The target is a putative restriction endonuclease domain-containing protein from Cyanophyceae.

Target sequence: MTQVLVEKPAEQRILLHHISWQTFKNILMESGTDRRTRFAYCQGTLEIMSPLYRHENINRFIDDLIRTMTDELDIGMSKGGSTTLTRDDVEAGAEPDSCYYIQSEPLMRGRETIDLNAGDPPPDLVIEIDISTNSLDKRGLYAGLAVKEFWRFTGATMQFFVLQPSGAYQSVDQSPTFPWFPADKLTELLADRLELGETQTLRQFRAWVEQQIVAP

Starting minibinder sequence: MSIFDIAQDLADIYQSITDRNSRMGGGPSPDINAKRSKLLLSIIKILDRMDDEDDEEDFEQMEEEMEELEEDMEELLEEIEALEDLLEEED

Predicted starting complex, target first:
């Protein structure tokens, strides 16, 4: 009767220390972009993350939520996905789970590449799914890349972080990009999708967003 | 033993090599750097194939490749130990 369920992890991570910036850049070049692994590098630490089904399912669902909100607001948004973001002057780089140009979308419209070293703006919003243990702390990394808004899902809660003039992130309850959208609502939607399914959850979310826009 | 456990073991070897090289001073030799780069790329390739574990043919081929990689890494550690010994003799 009692049977232990073996849960597959959502993602797996390997951290390596004392890695030079040049070594990281060499690995980026030699590994190319035709891979499922994602890299993050800050201050001599390289993280190699291998996403599994649960990680990617959550990522793609959050992407649908962001698309729904920008569509209902009738504002531009361009998806960067897991594109490689590096800055030589701060020796930091990452391939986020997802990233978005929203406020800066007009500056990036029609662009085929992103180059932060050439003065391109960083994404306005980065998403990180961090359910498994022992991850590189990305707040210092993304502060170095000057990402203004950063969302982190731990498997139980969604956290929103906003870059301050001090260069540190502050945890906030509601997104400055979507001022009526609380982190707790996102956590609720992720849970709802498991019972209602993604289709019904997204339909209910769209109706909810319409109410927020009409009732200021 | 899972694919991730093997990748972690290889990463531990990579870290040991990296830490020993930095303690020797003067920066790593070109030979050690080339072998470390190959090891790191192999770890990344292994992690990239983790979902393929369910295919029995791919898993058996992966195990064979991992055994060859482990042999190459043992050879690299022996080369590093020999270099450490050589540097001590010249004192």
């Amino acid at each position: 009767m009692t049977q232990v369920l073996v849960e597959k992890p959502a993602e797996q991570r390997i951290l390596l220390h004392h890695i030079s910036w040049q070594t990281f850049k060499n690995i980026l070049m030699e590994s190319g972009t035709d891979r499922r692994t994602r890299f993050a590098y800050c201050q001599g630490t390289l993280e190699i993350m291998s996403p599994l089904y649960r990680h990617e399912n959550i990522n793609r669902f959050i992407d649908d939520l962001i698309r729904t909100m920008t569509d209902e607001l009738d504002i531009g948004m361009s998806k960067g996905g897991s594109t490689t973001l590096t800055r030589d002057d701060v020796e930091a780089g990452a391939e986020p789970d997802s990233c978005y140009y929203i406020q800066s979308e007009p500056l990036m419209r029609g662009r085929e590449t992103i180059d932060l070293n050439a003065g391109d703006p960083p994404p306005d919003l980065v998403i990180e799914i961090d359910i498994s243990t022992n991850s590189l702390d990305k707040r210092g990394l993304y502060a170095g890349l000057a990402v203004k808004e950063f969302w982190r899902f731990t498997g139980a809660t969604m956290q929103f972080f906003v870059l301050q003039p001090s260069g540190a992130y502050q945890s906030v309850d509601q997104s400055p990009t979507f001022p009526w959208f609380p982190a707790d609502k996102l956590t609720e939607l992720l849970a709802d999708r498991l019972e209602l399914g993604e289709t019904q959850t997204l339909r209910q979310f769209r109706a909810w967003v319409e109410q927020q826009i009409v009732a200021p | 033993m899972s694919i991730f456990d093997i990748a972690q073991d290889l990463a531990d070897i990579y870290q040991s090599i990296t830490d020993r090289n930095s303690r020797m001073g003067g920066g790593p030799s070109p030979d050690i750097n080339a072998k470390r780069s190959k090891l790191l790329l192999s770890i990344i390739k292994i992690l990239d194939r983790m979902d393929d574990e369910d295919d029995e043919e791919d898993f058996e081929q992966m195990e064979e490749e991992m055994e060859e990689l482990e042999e190459d890494m043992e050879e690299l550690l022996e080369e590093i130990e020999a270099l450490e010994d050589l540097l001590e003799e010249e004192d």

All structures and binding changes here come from a model's predictions of each variant's interface, not from measurements.

The first mutant was I43L, in the binder's second helix, where isoleucine only grazed target I14. Predicted binding improved, and this became the template. The leucine made no steady target contact, although neighbouring I44 gained packing against target I27, and binder M50 lost its packing with target Q12 and S50. The effect may have been indirect, through how the helix sat.

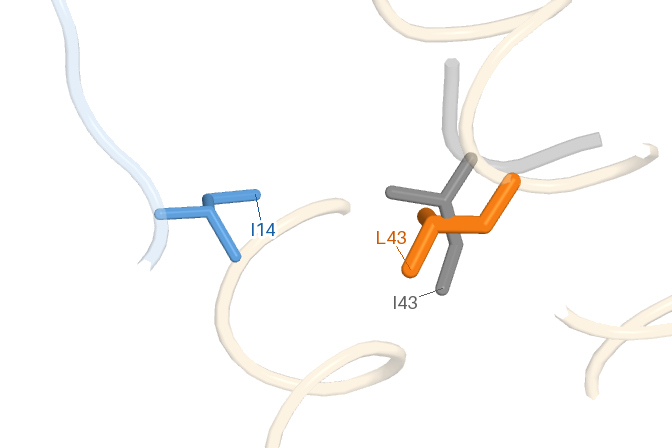
I43L beside target I14, with the old side chain in gray, the new one in orange and target residues in blue. Throughout, dashed lines are the polar contacts of just the one model drawn; the text follows the consensus of the predictions, so the two can differ.

Q8E+L47A changed both a helix 1 glutamine that brushed target R13 and I14 and a helix 2 leucine that rested against target I14 and I48. Predicted binding was greatly reduced. E8 still skimmed target R13, while A47 had only faint contact with target T37 and S50. Uncovering two hydrophobic isoleucines was the likelier cause, though this pair alone could not separate the swaps.

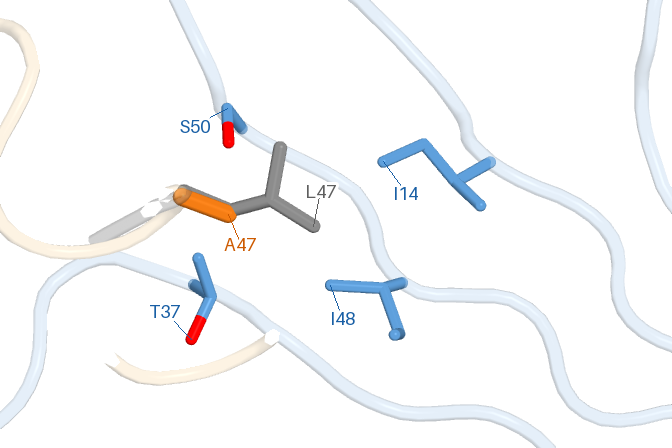
L47A with target I14, T37, I48 and S50.

Next came Q15N+E53D. In helix 1, Q15 lay against target H17 and hydrogen-bonded to its backbone, while loop residue E53 had no steady partner. The pair reduced predicted binding. N15 actually bonded to the backbones of both target L15 and H17, but binder Y14, L41 and D48 lost contacts with target L16, I27 and T37, respectively. Perhaps accommodating the shorter amide compromised the fit elsewhere, although E53D may have contributed.

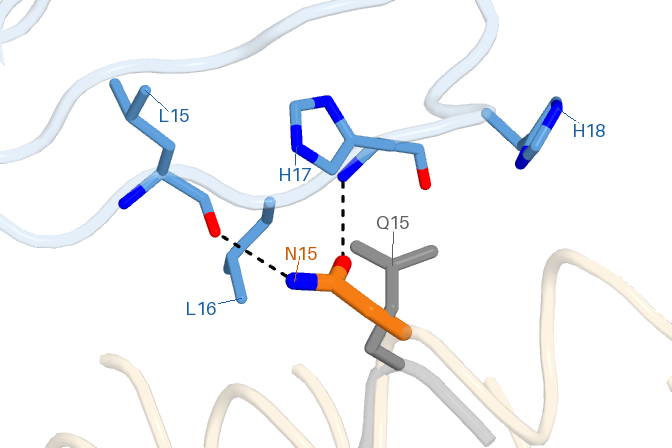
Q15N alongside target L15, L16, H17 and H18.

F4D+Y14I replaced two helix 1 aromatics: F4, which covered target Q12, R13 and I14, and Y14, which leaned on target L16. Predicted binding was reduced. The isoleucine still reached target L16, whereas D4 engaged only target Q12, adding a hydrogen bond there. A small charged group probably could not replace the ring's broad surface, but either swap could have mattered.

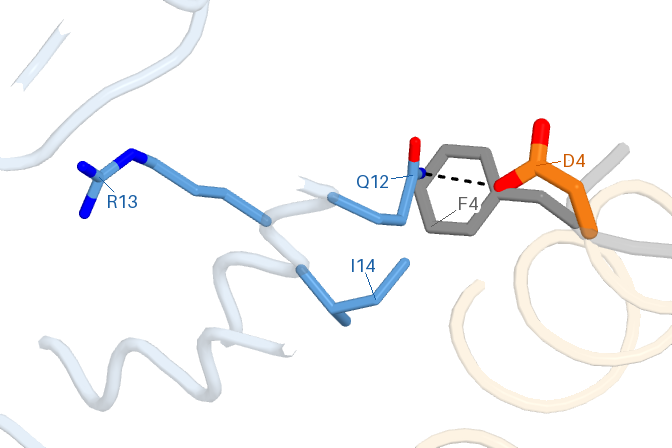
F4D with target Q12, R13 and I14.

D48E lengthened a helix 2 aspartate that sat against target R35 and hydrogen-bonded to the backbone of target R36 and T37. This reduced predicted binding. Glutamate kept the packing but neither bond, suggesting that, in these surroundings, the extra methylene put the carboxylate out of register with the target loop.

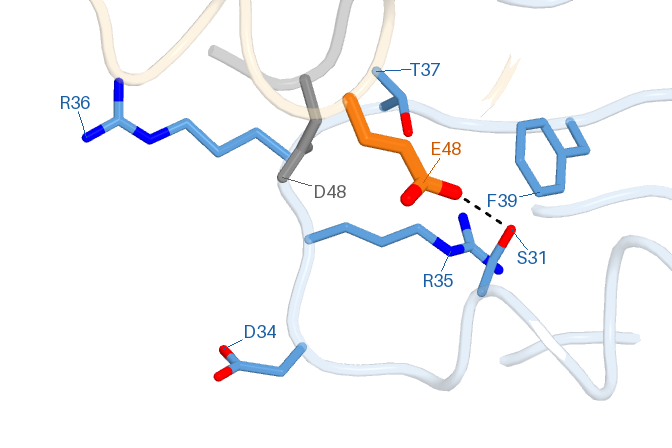
D48E and nearby target residues, including R35, R36 and T37.

In D19E+L40S, the helix 1 aspartate had been hydrogen-bonded to target H18, and the helix 2 leucine had touched target I27. Predicted binding was sharply reduced. The model could not place this binder reliably, so its contacts could not be interpreted. Putting a small polar serine against a hydrophobic patch was a plausible cause, as was disturbing the histidine bond.

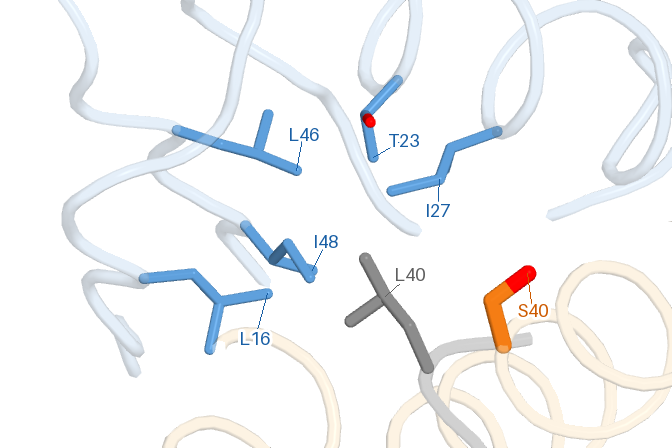
L40S with target L16, T23, I27, L46 and I48.

T18N+E70A altered a helix 1 threonine resting on target H18 and a helix 3 glutamate with no steady target contact. Predicted binding improved, so both swaps joined I43L in the template. N18 hydrogen-bonded to the backbone of target H17, binder S22 settled against target H18, and D48 gained a backbone hydrogen bond to target R36, although D51 lost its salt bridge to that arginine. With A70 off the interface, the new amide bond is the simplest explanation, but it was not isolated.

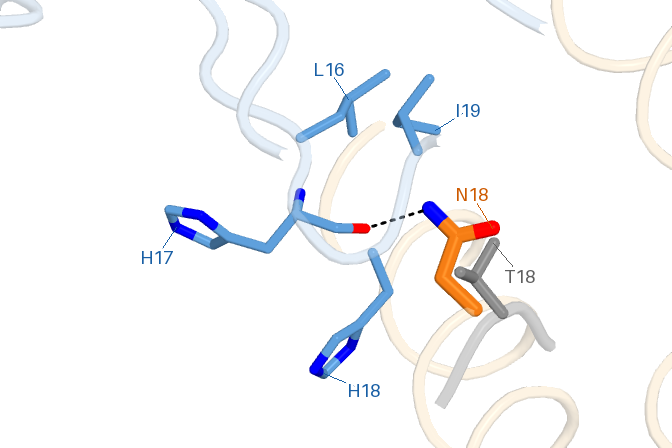
T18N next to target L16, H17, H18 and I19.

D19N+D51A removed two binder charges, at the partner of target H18 and at a loop position lightly touching target R36 and L52. Predicted binding was essentially unchanged, and the template was kept. N19 merely brushed the histidine, A51 packed against target R36, and D48 lost its new backbone bond. Either the D19 hydrogen bond was worth little or the changes offset each other.

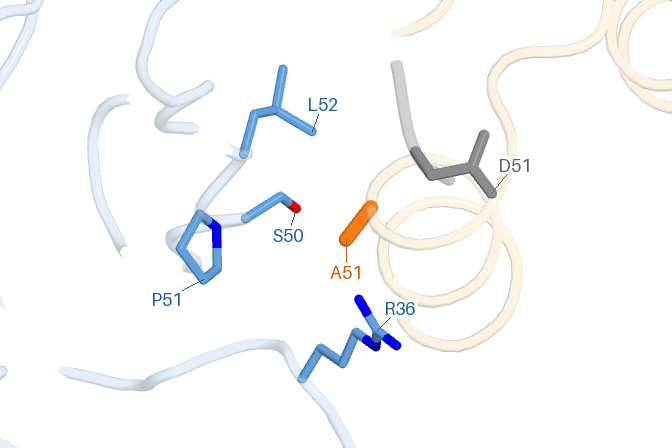
D51A, from D19N+D51A, with target R36, S50, P51 and L52.

A7Q enlarged a helix 1 alanine at the fringe of target Q12 and I14. It left predicted binding about the same. Glutamine touched those residues just as lightly, and elsewhere the binder's own R36 bonded to the backbone of target H18. There seemed to be room for a longer side chain, but little for it to grip.

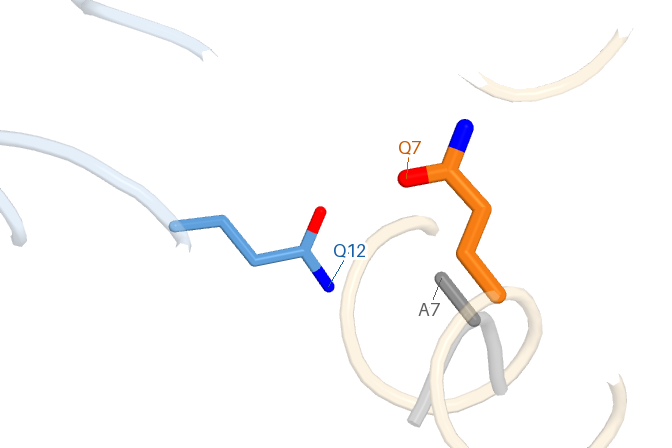
A7Q near target Q12.

D51A was then tried alone, removing the loop carboxylate that skirted target R36 and L52. Predicted binding was unchanged. Alanine packed against target R36 and S50, and binder E53 and R36 picked up contacts with target K8 and H18, respectively, while D48 lost its backbone bond. These changes may have balanced out. The result also suggested that D19N had been close to neutral in the earlier pair.

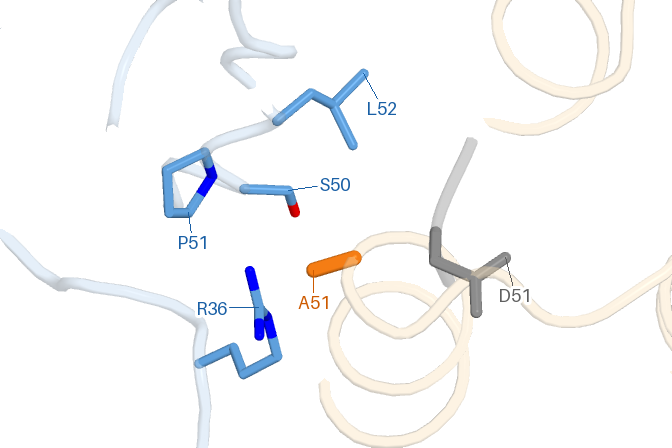
D51A alone, with target R36, S50, P51 and L52.

L40V+D54Q shortened the leucine lying on target I27 and neutralized a loop aspartate salt-bridged to target K8. The result was a large reduction in predicted binding. V40 still met target I27, but binder I44 no longer did, and Q54 had no steady partner. D51 regained its salt bridge to target R36, evidently without compensating. The shorter, beta-branched valine may have filled the hydrophobic patch poorly, though the lost lysine pairing was also a candidate.

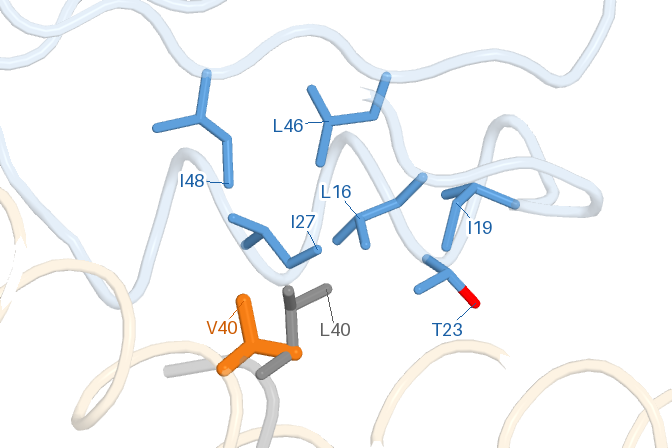
L40V among target L16, I19, T23, I27, L46 and I48.

D48W+D51Q swapped the aspartate bonded to the backbone of target R36 and T37, along with the one loosely adjoining target R36 and L52. Predicted binding was greatly reduced. Tryptophan lay against target R35 and R36 but made none of the aspartate's hydrogen bonds. Q51 formed a backbone bond to target R36, and binder D52 a salt bridge to it. Bulk was probably a poor substitute for a carboxylate that can accept bonds from backbone amides, with the caveat that both positions changed.

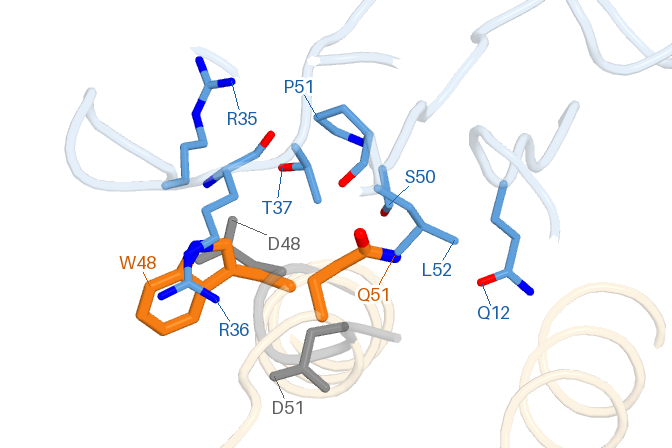
D48W+D51Q and surrounding target residues, including R35, R36, T37 and S50.

D48E returned on the current template, where the aspartate contacted target R35, R36 and T37. Here predicted binding was strongly reduced. Glutamate kept the bonds to target R36 but lost the one to T37, and the binder shifted, with A11, S22 and L41 losing their packing against target I14, H18 and I27, respectively. Fitting the longer side chain apparently disturbed both contacting helices.

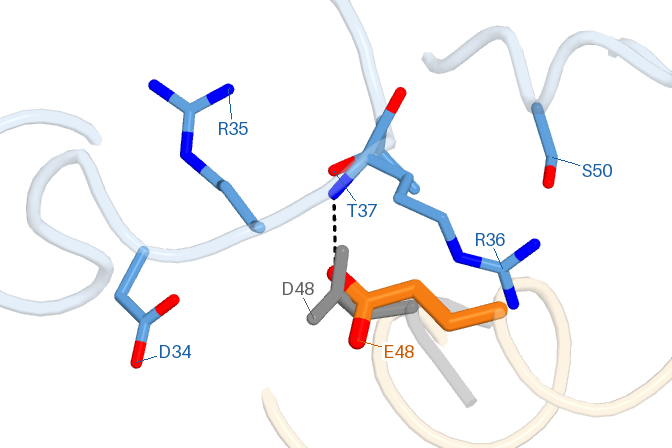
D48E with target D34, R35, R36, T37 and S50.

D48E+D51A combined that same extension at the target's R35 to T37 loop with removal of the acid near target R36 and L52. Predicted binding was about level with the template, which stayed in place. E48 now bonded to the backbone of both target R36 and T37, plus the T37 side chain, and A51 packed against target R36 and made a backbone bond to it. Although neutral alone, D51A thus offset the glutamate's penalty, possibly by relieving crowding or repulsion between the two acids.

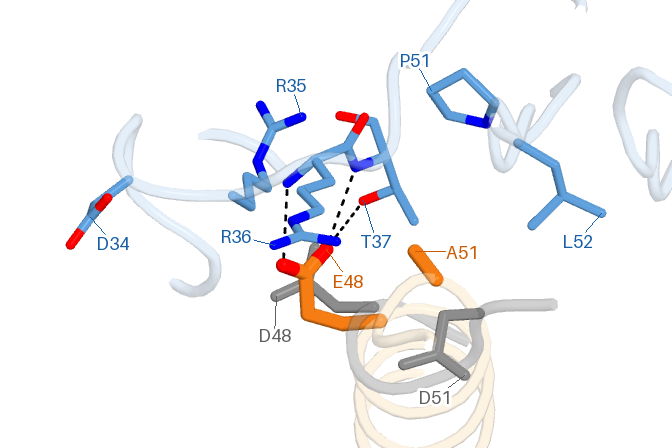
D48E+D51A with target D34, R35, R36, T37, P51 and L52.

D54A took away the loop aspartate paired with target K8. Predicted binding did not appreciably change. Alanine made no steady target contact, so the salt bridge looked dispensable, as solvent-exposed ones often are. That pointed to L40V as the more likely source of the loss in L40V+D54Q.

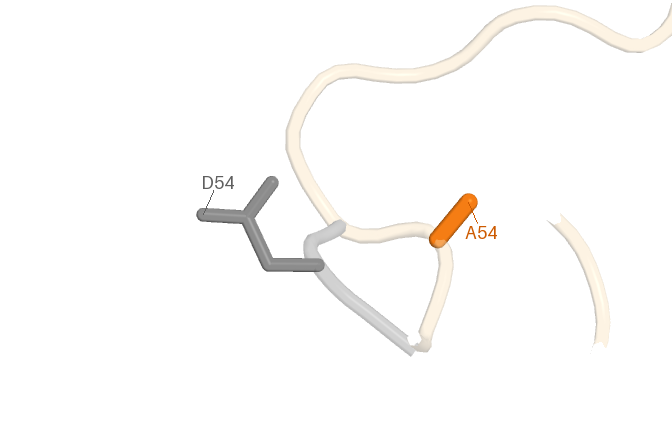
D54A, with the old binder overlaid on the new pose and no target residue close enough to draw.

Y14F+D51E removed the hydroxyl from the tyrosine on target L16 and extended the loop acid bordering target R36 and L52. Together they left predicted binding unchanged. Phenylalanine preserved the leucine contact, and E51 remained peripheral. Position 14 seemed to contribute through nonpolar packing, with little need for the hydroxyl.

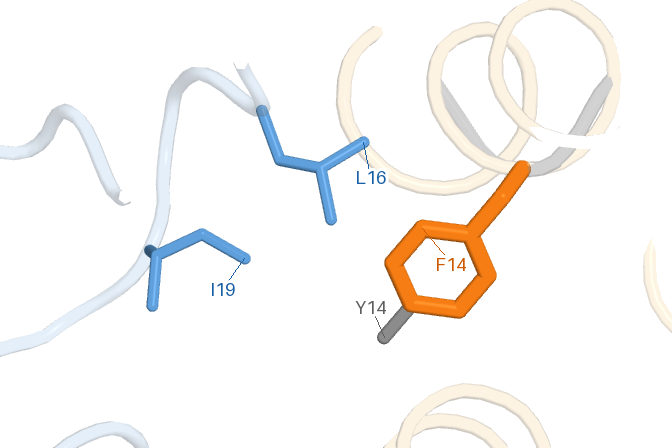
Y14F beside target L16 and I19.

M50L changed a loop methionine in glancing contact with target Q12, R36 and L52. Predicted binding stayed about the same. Leucine had no steady partner, while D51 gained a salt bridge to target R36 and D48 lost its backbone bond to it. The methionine had probably contributed little.

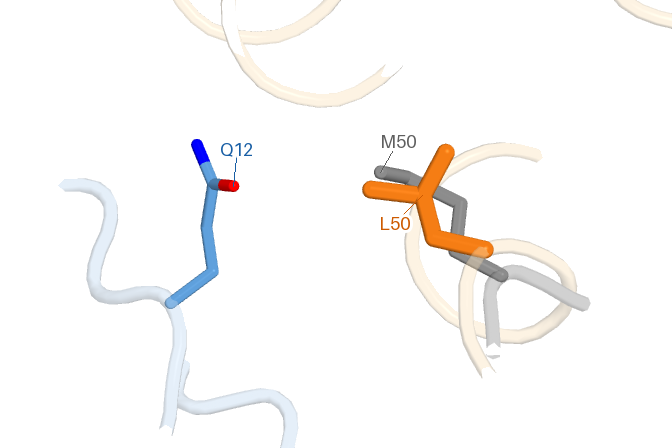
M50L near target Q12.

Q8E, on its own, put a charge on the helix 1 residue that brushed target Q12, R13 and I14. Predicted binding was effectively unchanged. Glutamate only grazed target Q12 and I14 and formed no salt bridge with R13. Although the template had changed in between, this supported L47A as the main cause of the large loss in Q8E+L47A.

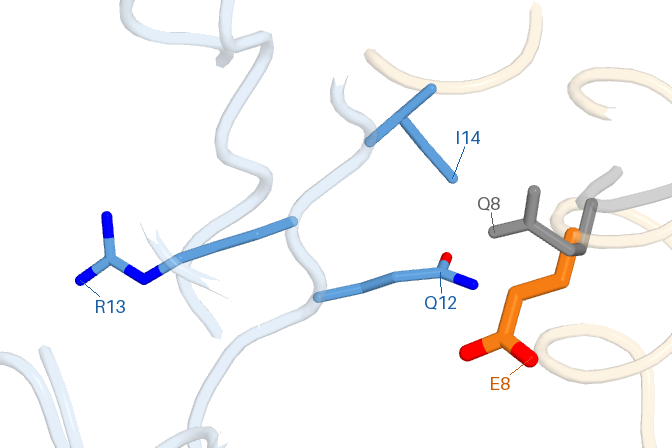
Q8E with target Q12, R13 and I14.

The best design overall was T18N+I43L+E70A, with a confidently modelled interface and predicted binding greatly improved over the start.

Final sequence: MSIFDIAQDLADIYQSINDRNSRMGGGPSPDINAKRSKLLLSLIKILDRMDDEDDEEDFEQMEEEMEELAEDMEELLEEIEALEDLLEEED

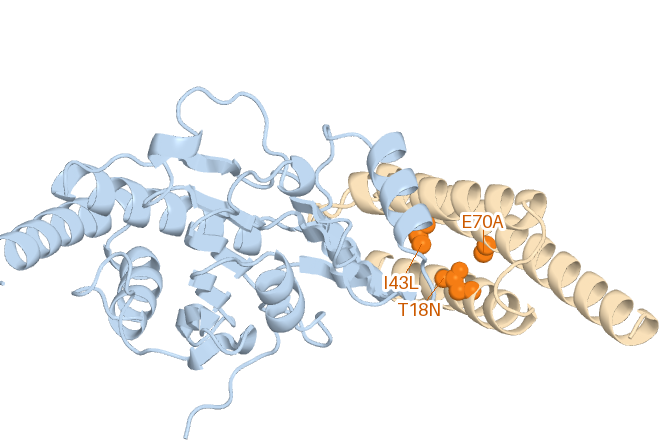
The final complex, with the target in pale blue, the binder in pale orange and side chains that differ from the start as orange spheres.

For this target, the predictions favor a hydrophobic binder face flanked by hydrogen bonds to the target's backbone. On helix 2, L40, L41, I44 and L47 cover target I14, I27, F39 and I48. Full-sized aliphatic side chains look preferable at 40 and 47, since every mutant that shrank either fared much worse, albeit always alongside a second swap. On helix 1, the favored arrangement has an aromatic at 4 against target P9, Q12 and L52, alanine at 11 against target I14, and tyrosine or phenylalanine at 14 against target L16.

Among the polar positions, the predictions favor glutamine at 15 and asparagine at 18, both bonding to the backbone of target H17, and aspartate at 48 for the backbone of target R36 and T37. Glutamate at 48 was tolerated only with alanine at 51, and a bulky aromatic there looks best avoided. Leucine is preferred over isoleucine at 43 despite making no steady contact. Positions 7, 8, 50, 51 and 54 each accepted a single swap without predicted gain or loss, so their peripheral contacts appear to matter less than keeping the hydrophobic patch covered and the backbone bonds in register.